# Substitutions in a minibinder against an MbtH family protein

## The starting design

The target is an MbtH family protein from Inquilinus limosus, and the starting design is an 87-residue helical minibinder.

Target sequence: MVERDVTSVFDNPEGRFHVLINGEGQHSLWPAFIPVPDGWTPVLRDAARPDCQHHIDTHWTDLRPKSLAGC

Starting sequence: MSLEELRRRKLRELRRYHMELSRRVMREVDRVDSLEEAKRILRRAVREFERRARRSVDPEFFREVMRAFGGNFGLLLIIIEYLFRNR

Co-folded model of the target and the binder:
């Protein structure tokens, strides 16, 4: 059987990703081979997806603007 | 449990759900031949996320959740468009 590479971008075990953050503190996972779009900045670069997910899980814990977090 | 603690728990659950949805979207997108079909797949997933979020959190937090994850779904669209252009 010919094995075709149908592994999706997020399921690729060899996939490399960035964690991006925008001006509102939103975080996202981003494939490293795609140019980073305007308005987003890498805060973790070129890592495996589990490392990126861990970063997001530990750093994006509150959706509120910082000015409202202490209310 | 405080409202803040409850909202944080729900946020973790929704973030995991969003990742699961994003993985499913990309698997389905890989199987279709047109960008228009891919966009329909994404739109359906956004509606699924909205329904889950609406049931999961209080109305005030729901609006914050949709604002936050709207950006993430926007990025997913950019990924999809890039992959179709570079096929």
């Amino acid at each position: 059987m010919v094995e075709r590479d149908v592994t999706s971008v997020f399921d690729n075990p060899e996939g490399r990703f960035h964690v991006l953050i925008n001006g509102e503190g939103q975080h996202s996972l981003w494939p490293a081979f795609i140019p980073v779009p305007d308005g987003w900045t890498p805060v973790l670069r070129d890592a495996a997806r589990p490392d990126c997910q861990h970063h997001i899980d530990t750093h994006w814990t509150d959706l509120r603007p910082k000015s409202l977090a202490g209310c | 449990m405080s409202l803040e603690e409850l909202r944080r728990r729900k946020l973790r659950e929704l973030r995991r759900y969003h990742m699961e949805l994003s993985r499913r979207v990309m698997r389905e997108v890989d199987r279709v031949d047109s960008l228009e079909e891919a966009k329909r797949i994404l739109r359906r997933a956004v509606r699924e996320f909205e329904r889950r979020a609406r049931r999961s959190v209080d109305p005030e937090f729901f609006r914050e959740v949709m604002r936050a994850f709207g950006g993430n779904f926007g990025l997913l669209l950019i990924i999809i468009e890039y992959l179709f252009r570079n096929r």

Every structure and binding outcome described here is a computational prediction, not a measurement.

The binder meets the target with its first and third helices. On the first, Met19, Ser22 and Met26 gather around the target's Phe10, Arg23 and Arg27 form salt bridges with the target's Asp11, and Arg15 pairs with its Asp57. On the third, Phe61, Val65 and Ala68 lie against the target's Leu63, and Asn72 hydrogen-bonds to its Ser28. Further along, the binder's Leu75, Ile78, Ile79, Tyr82 and Leu83 cover the target's hydrophobic stretch from Trp30 to Pro35.

All substitutions are in the binder. Each design is built on and compared with the incumbent, the best design so far, which is initially the starting design.

## Design 1: Arg67Lys and Ala68Leu

With Arg67Lys and Ala68Leu in the third helix, predicted affinity is much lower. Arg67 only grazes the target's Gln26, and lysine loses that contact. Ala68 sits against the target's Trp60 and Leu63, whereas leucine leaves Trp60 and engages Gln26. The binder's Asn72 also shifts its hydrogen bond from the target's Ser28 to the His27 backbone. Leucine may be too bulky here, though the pair is not separated. Neither is kept.

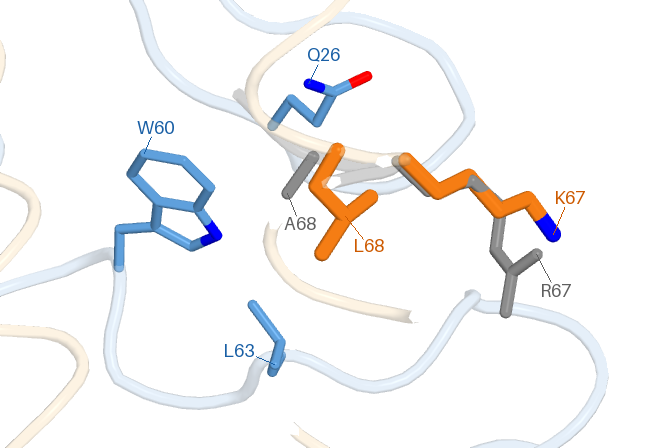
Ala68Leu and Arg67Lys near the target's Gln26, Trp60 and Leu63, with old side chains in gray, new ones in orange and target residues in blue. In every panel, a dashed line is a polar contact in that particular model; some don't hold up in repeat predictions, and the text doesn't count them.

## Design 2: Leu75Trp and Ile79Tyr

The pair Leu75Trp and Ile79Tyr is computed to be strongly unfavorable. In the incumbent, Leu75 rests on the target's Trp30 and Trp40, and Ile79 on its Trp30, Pro31 and Ile34. The variant cannot be placed reliably, so its contacts are unknown. Large rings plausibly overfill a surface that aliphatic side chains already fit. Both are discarded.

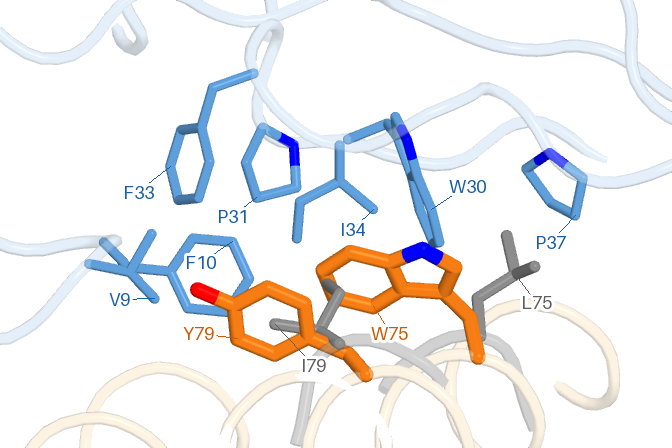
Leu75Trp and Ile79Tyr laid onto the incumbent's pose, beside the target's Phe10, Trp30, Pro31 and Ile34.

## Design 3: Met19Phe and Asn72Gln

Predicted affinity is higher with Met19Phe and Asn72Gln. In the first helix, Phe19 retains methionine's contacts with the target's Phe10 and Leu29 and adds Arg49. In the third, the longer Gln72 keeps the hydrogen bond to the target's Ser28, gains one to the His27 backbone and touches Trp60. Fuller aromatic packing, greater polar reach or both could account for the gain. This design becomes the incumbent.

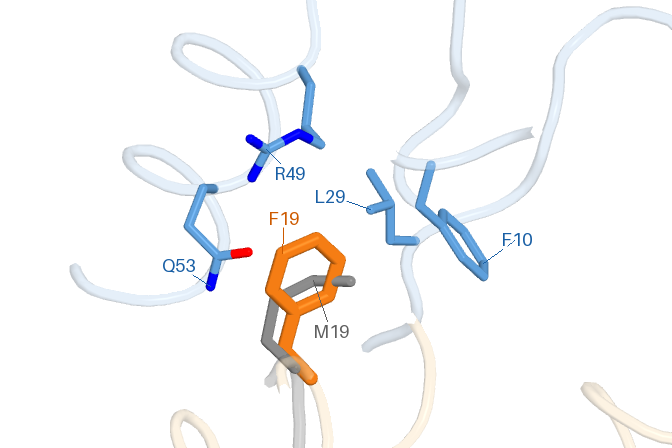
Met19Phe among the target's Phe10, Leu29, Arg49 and Gln53.

## Design 4: Phe69Val and Leu76Phe

Combining Phe69Val with Leu76Phe gives a much lower predicted affinity. The incumbent's Phe69 contacts the target's Trp60, and its Leu76 contacts Phe10. No trustworthy arrangement emerges for the variant. Valine could leave a cavity, or the new phenylalanine could crowd the target's Phe10, but either explanation is a guess. The incumbent stays.

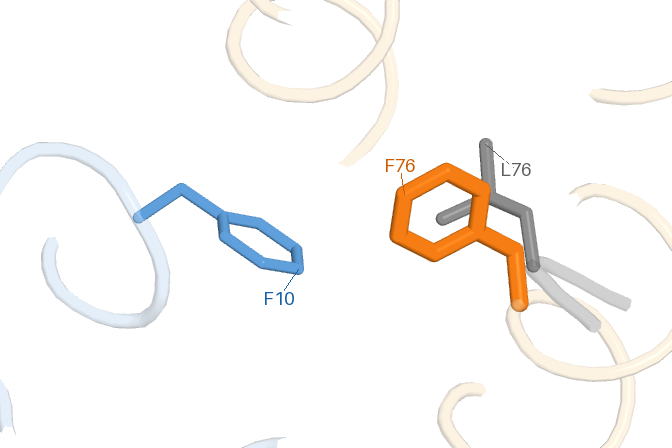
Leu76Phe next to the target's Phe10.

## Design 5: Glu60Gln

Glu60Gln leaves predicted affinity essentially unchanged. Neither side chain at this third-helix position makes lasting contact with the target, which probably explains why removing the charge matters little. A few contacts elsewhere loosen, including that of the binder's Val65 with the target's Leu63. The substitution is not retained.

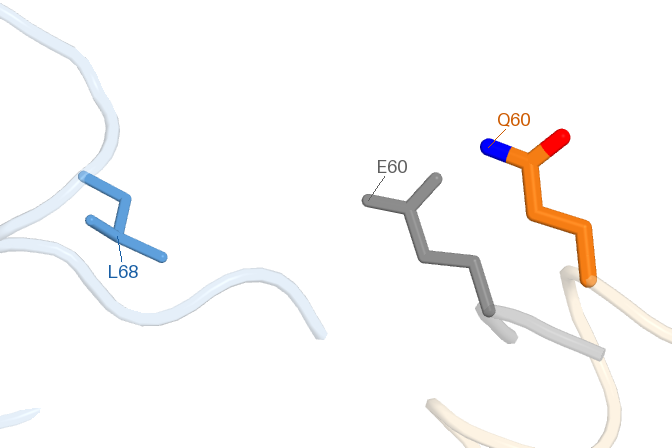
Glu60Gln with the target's Leu68.

## Design 6: Arg8Glu

The charge reversal Arg8Glu is computed to be neutral. Arg8, early in the first helix, leans on the target's Thr61, while glutamate only brushes it. The binder's Leu11 also loses contact with Thr61, suggesting that this edge of the interface contributes little. Arg8 stays.

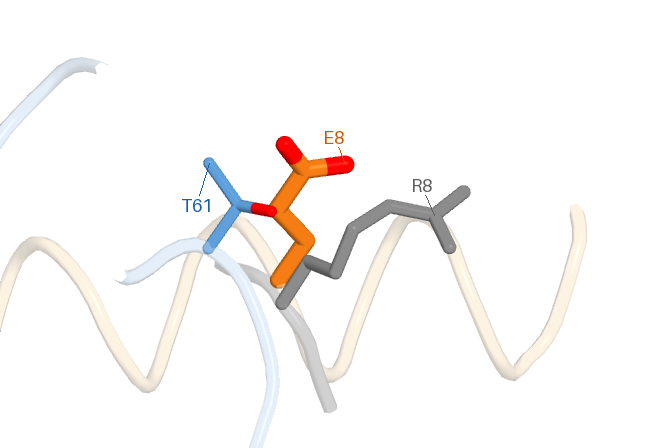
Arg8Glu beside the target's Thr61.

## Design 7: Phe61Val and Leu83Gln

Predicted affinity is far lower for Phe61Val with Leu83Gln, at opposite ends of the third helix. Valine no longer reaches the target's Leu63 as Phe61 does, and Gln83 trades leucine's contact with the target's Phe33 for one with Val6. The first helix's contacts also rearrange, with Arg16 gaining a salt bridge to the target's Asp57. Lost hydrophobic coverage is a likely cause, although the blame cannot be assigned to one end. Both are dropped.

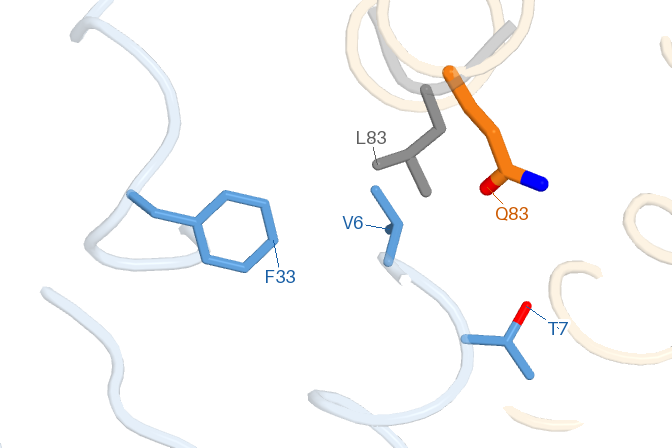
Leu83Gln near the target's Val6, Thr7 and Phe33.

## Design 8: Gly71Thr

Gly71Thr is computed to be favorable. Glycine offers the target no side chain, while threonine reaches from the middle of the third helix to the target's Gln26 and Trp40. It appears to fill unused space, and replacing glycine may also steady the helix. The gain comes even though the binder's Gln72 loses its hydrogen bond to the target's Ser28. Thr71 joins Phe19 and Gln72 in the new incumbent.

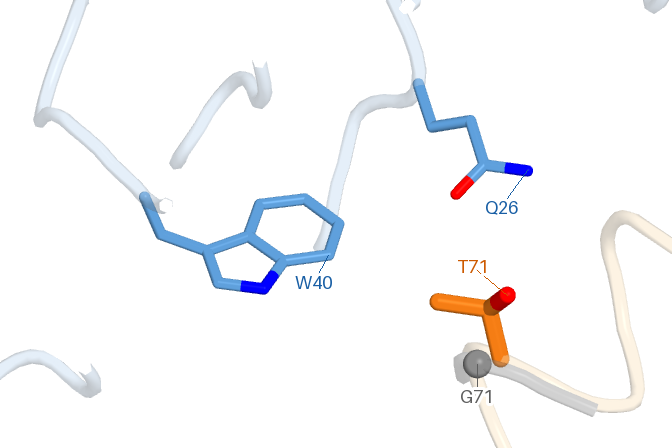
Gly71Thr with the target's Gln26 and Trp40.

## Design 9: Glu4Arg and Arg23Gln

With Glu4Arg and Arg23Gln in the first helix, predicted affinity is about the same. Glu4 has no regular partner, and arginine there brings a positive charge near the target's Lys66. Gln23 replaces the salt bridge to the target's Asp11 with a hydrogen bond, so a neutral donor seems adequate, at least in this pairing. Neither is carried forward.

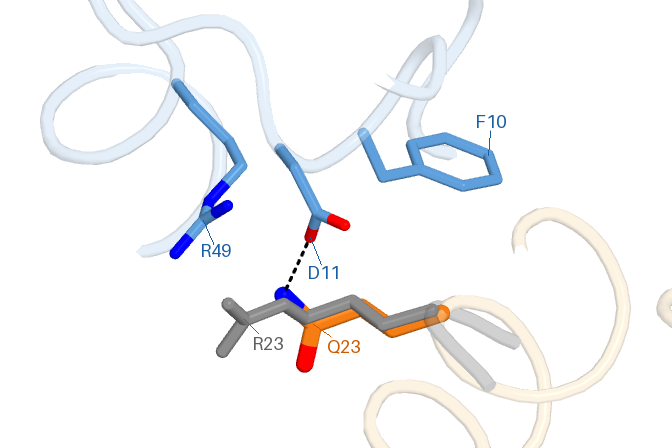
Arg23Gln near the target's Phe10, Asp11 and Arg49.

## Design 10: Leu76Glu and Ile78Leu

Leu76Glu and Ile78Leu together are computed to make little difference. Glu76 gives up leucine's contact with the target's Phe10. Leu78 only skims the target's Trp30 and Pro37, where isoleucine sits firmly on Trp30, and the binder's Phe19 loses the target's Leu29. The contacts do not explain why these losses cost so little. The incumbent is retained.

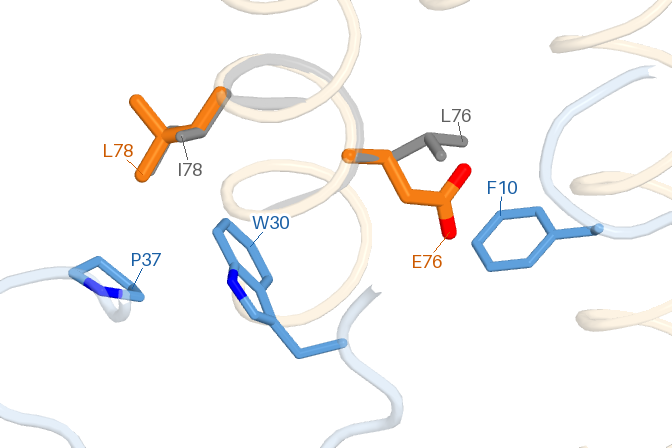
Ile78Leu and Leu76Glu with the target's Phe10, Trp30 and Pro37.

## Design 11: Glu60Asn

Predicted affinity holds level with Glu60Asn. Like glutamate and glutamine, asparagine finds no consistent partner on the target. The binder's Gln72 regains its hydrogen bond to the target's Ser28 without evident benefit. Glu60 remains.

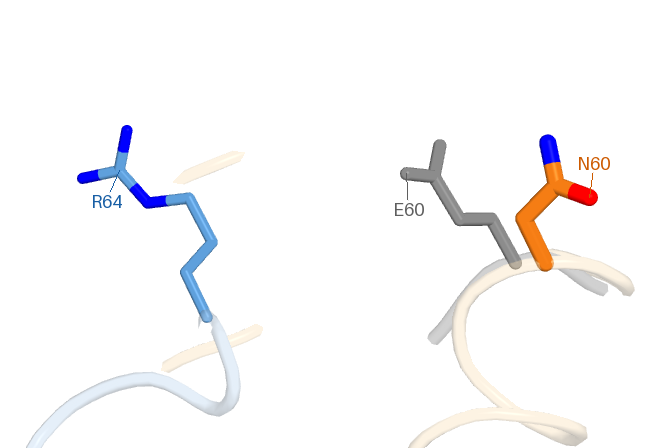
Glu60Asn with the target's Arg64.

## Design 12: Arg31Glu

Arg31Glu has no appreciable effect on predicted affinity. Arg31, late in the first helix, makes only glancing contact with the target's Arg4. Glutamate could in principle pair with that arginine, but no stable interaction forms, and the substitution is set aside.

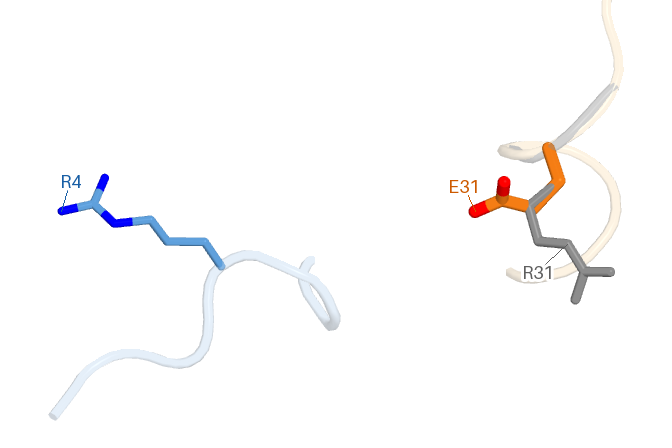
Arg31Glu near the target's Arg4.

## Design 13: Leu75Phe and Ile79His

For Leu75Phe with Ile79His, predicted affinity is sharply lower. Rings replace the aliphatic side chains that flank the target's Trp30, and the binder's position on the target becomes uncertain. As with tryptophan and tyrosine in design 2, the likely problem is shape, perhaps compounded by polarity at position 79. The two positions are only ever changed together, so either could be responsible. Leu75 and Ile79 stay.

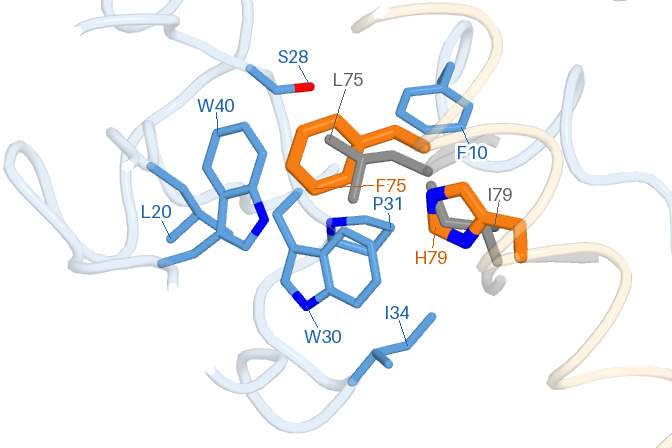
Leu75Phe and Ile79His with the target's Phe10, Trp30, Pro31, Ile34 and Trp40.

## Design 14: Glu64Leu and Tyr82Trp

The combination of Glu64Leu and Tyr82Trp is computed to be neutral. Leu64 preserves the contact with the target's Leu63 and removes a negative charge near its Asp62. Trp82 covers the same target residues as tyrosine: Phe33, Ile34 and Pro35. With no new partners, the added hydrophobic surface seems to bring little. Neither is adopted.

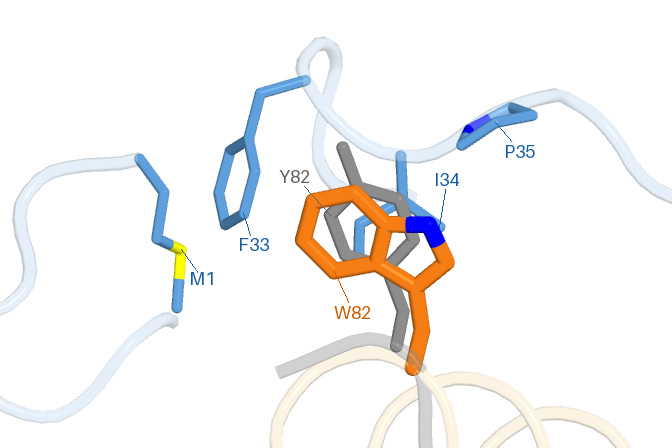
Tyr82Trp with the target's Met1, Phe33, Ile34 and Pro35.

## Design 15: Phe19Ser and Asp30Asn

Phe19Ser with Asp30Asn results in lower predicted affinity. Serine hydrogen-bonds to the target's Arg49 but abandons the ring's packing against Phe10 and Leu29. Asn30 removes a negative charge near the target's Asp5 and moves from Ser8 to Val6, bonding to its backbone. The lost packing probably outweighs the new hydrogen bonds, though Phe19Ser is not tested alone. The incumbent stands.

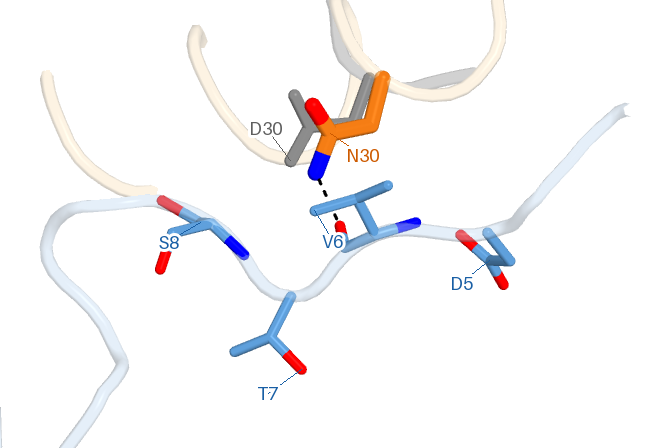
Asp30Asn alongside the target's Asp5, Val6, Thr7 and Ser8.

## Design 16: Glu64Asp

Shortening the side chain with Glu64Asp leaves predicted affinity about where it is. Glutamate lies against the target's Leu63, whereas aspartate makes only light contact with Leu63 and Arg64. Together with the leucine in design 14, this suggests a tolerant position. Glu64 is kept.

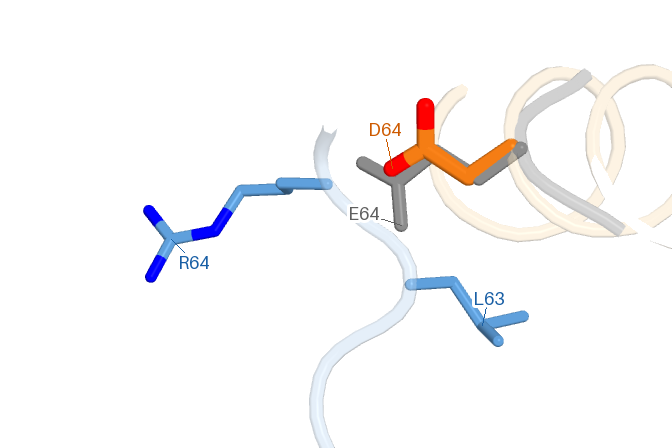
Glu64Asp beside the target's Leu63 and Arg64.

## Design 17: Arg85Glu

Arg85Glu is computed to be neither favorable nor unfavorable. At the end of the third helix, neither residue engages the target, so the reversed charge presumably has nothing to act on. It is not carried forward.

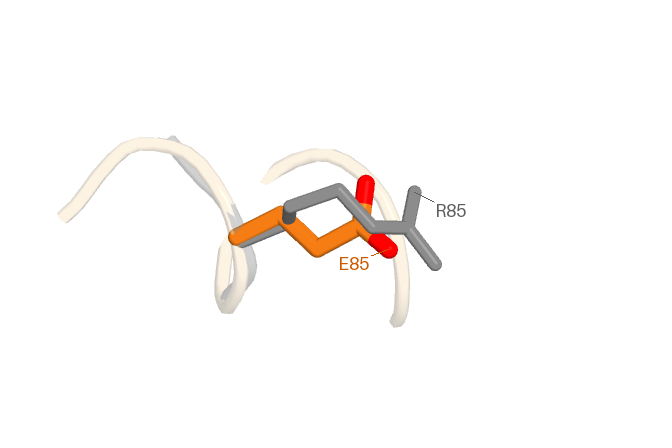
Arg85Glu, with no target residue close enough to be drawn.

## Design 18: Arg23Glu

Predicted affinity is lower with Arg23Glu. The salt bridge to the target's Asp11 gives way to two neighboring negative charges. Glu23 does pair with the target's Arg49, but that apparently fails to compensate, and the binder's Thr71 also loses the target's Gln26. Since neutral glutamine is tolerated in design 9, repulsion seems a likelier cause than the missing salt bridge alone. Arg23 stays.

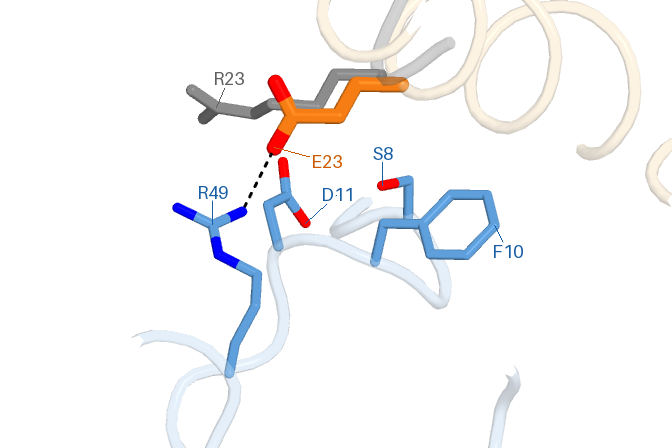
Arg23Glu with the target's Ser8, Phe10, Asp11 and Arg49.

## The final design

The best design overall is design 8, carrying Met19Phe, Gly71Thr and Asn72Gln. Its predicted affinity is much higher than that of the starting design, and its interface is modelled with confidence.

Final sequence: MSLEELRRRKLRELRRYHFELSRRVMREVDRVDSLEEAKRILRRAVREFERRARRSVDPEFFREVMRAFGTQFGLLLIIIEYLFRNR

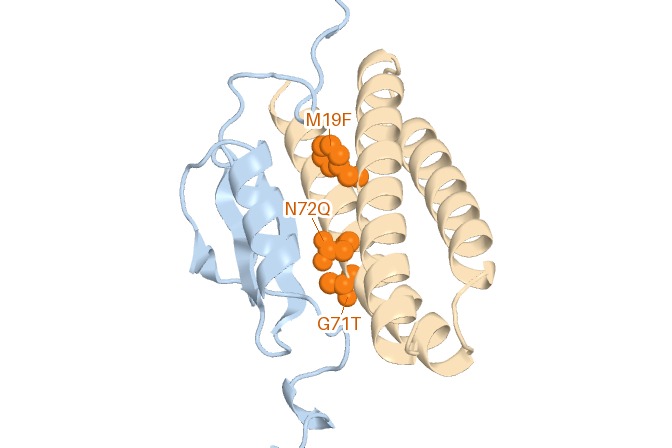
The final complex, with the target in pale blue, the binder in pale orange and the side chains of Met19Phe, Gly71Thr and Asn72Gln as orange spheres.

## What this target wants from a binder

The predictions favor a closely fitted hydrophobic interface. On the binder, that means aliphatic Leu75 and Ile79 around the target's Trp30, an aromatic residue at 82 over its Phe33 to Pro35, and a large hydrophobic residue at 19, preferably phenylalanine, against its Phe10 and Leu29. Threonine at 71, reaching the target's Gln26 and Trp40, is the only gain traced to a single substitution. Glutamine at 72, bonded to the target's His27 backbone, is favored in combination with Phe19. Position 23 suits arginine or a neutral hydrogen-bond donor facing the target's Asp11, and the binder's Arg15 and Arg27 retain their salt bridges in the final model.

The predictions argue against an acid at binder position 23 and against rings at 75 and 79 together. Paired substitutions also suggest keeping Ala68 small, avoiding a ring at 76, and preserving the hydrophobic bulk of Phe61, Phe69 and Leu83. Charge changes at peripheral positions 8, 31, 60 and 85 make little predicted difference.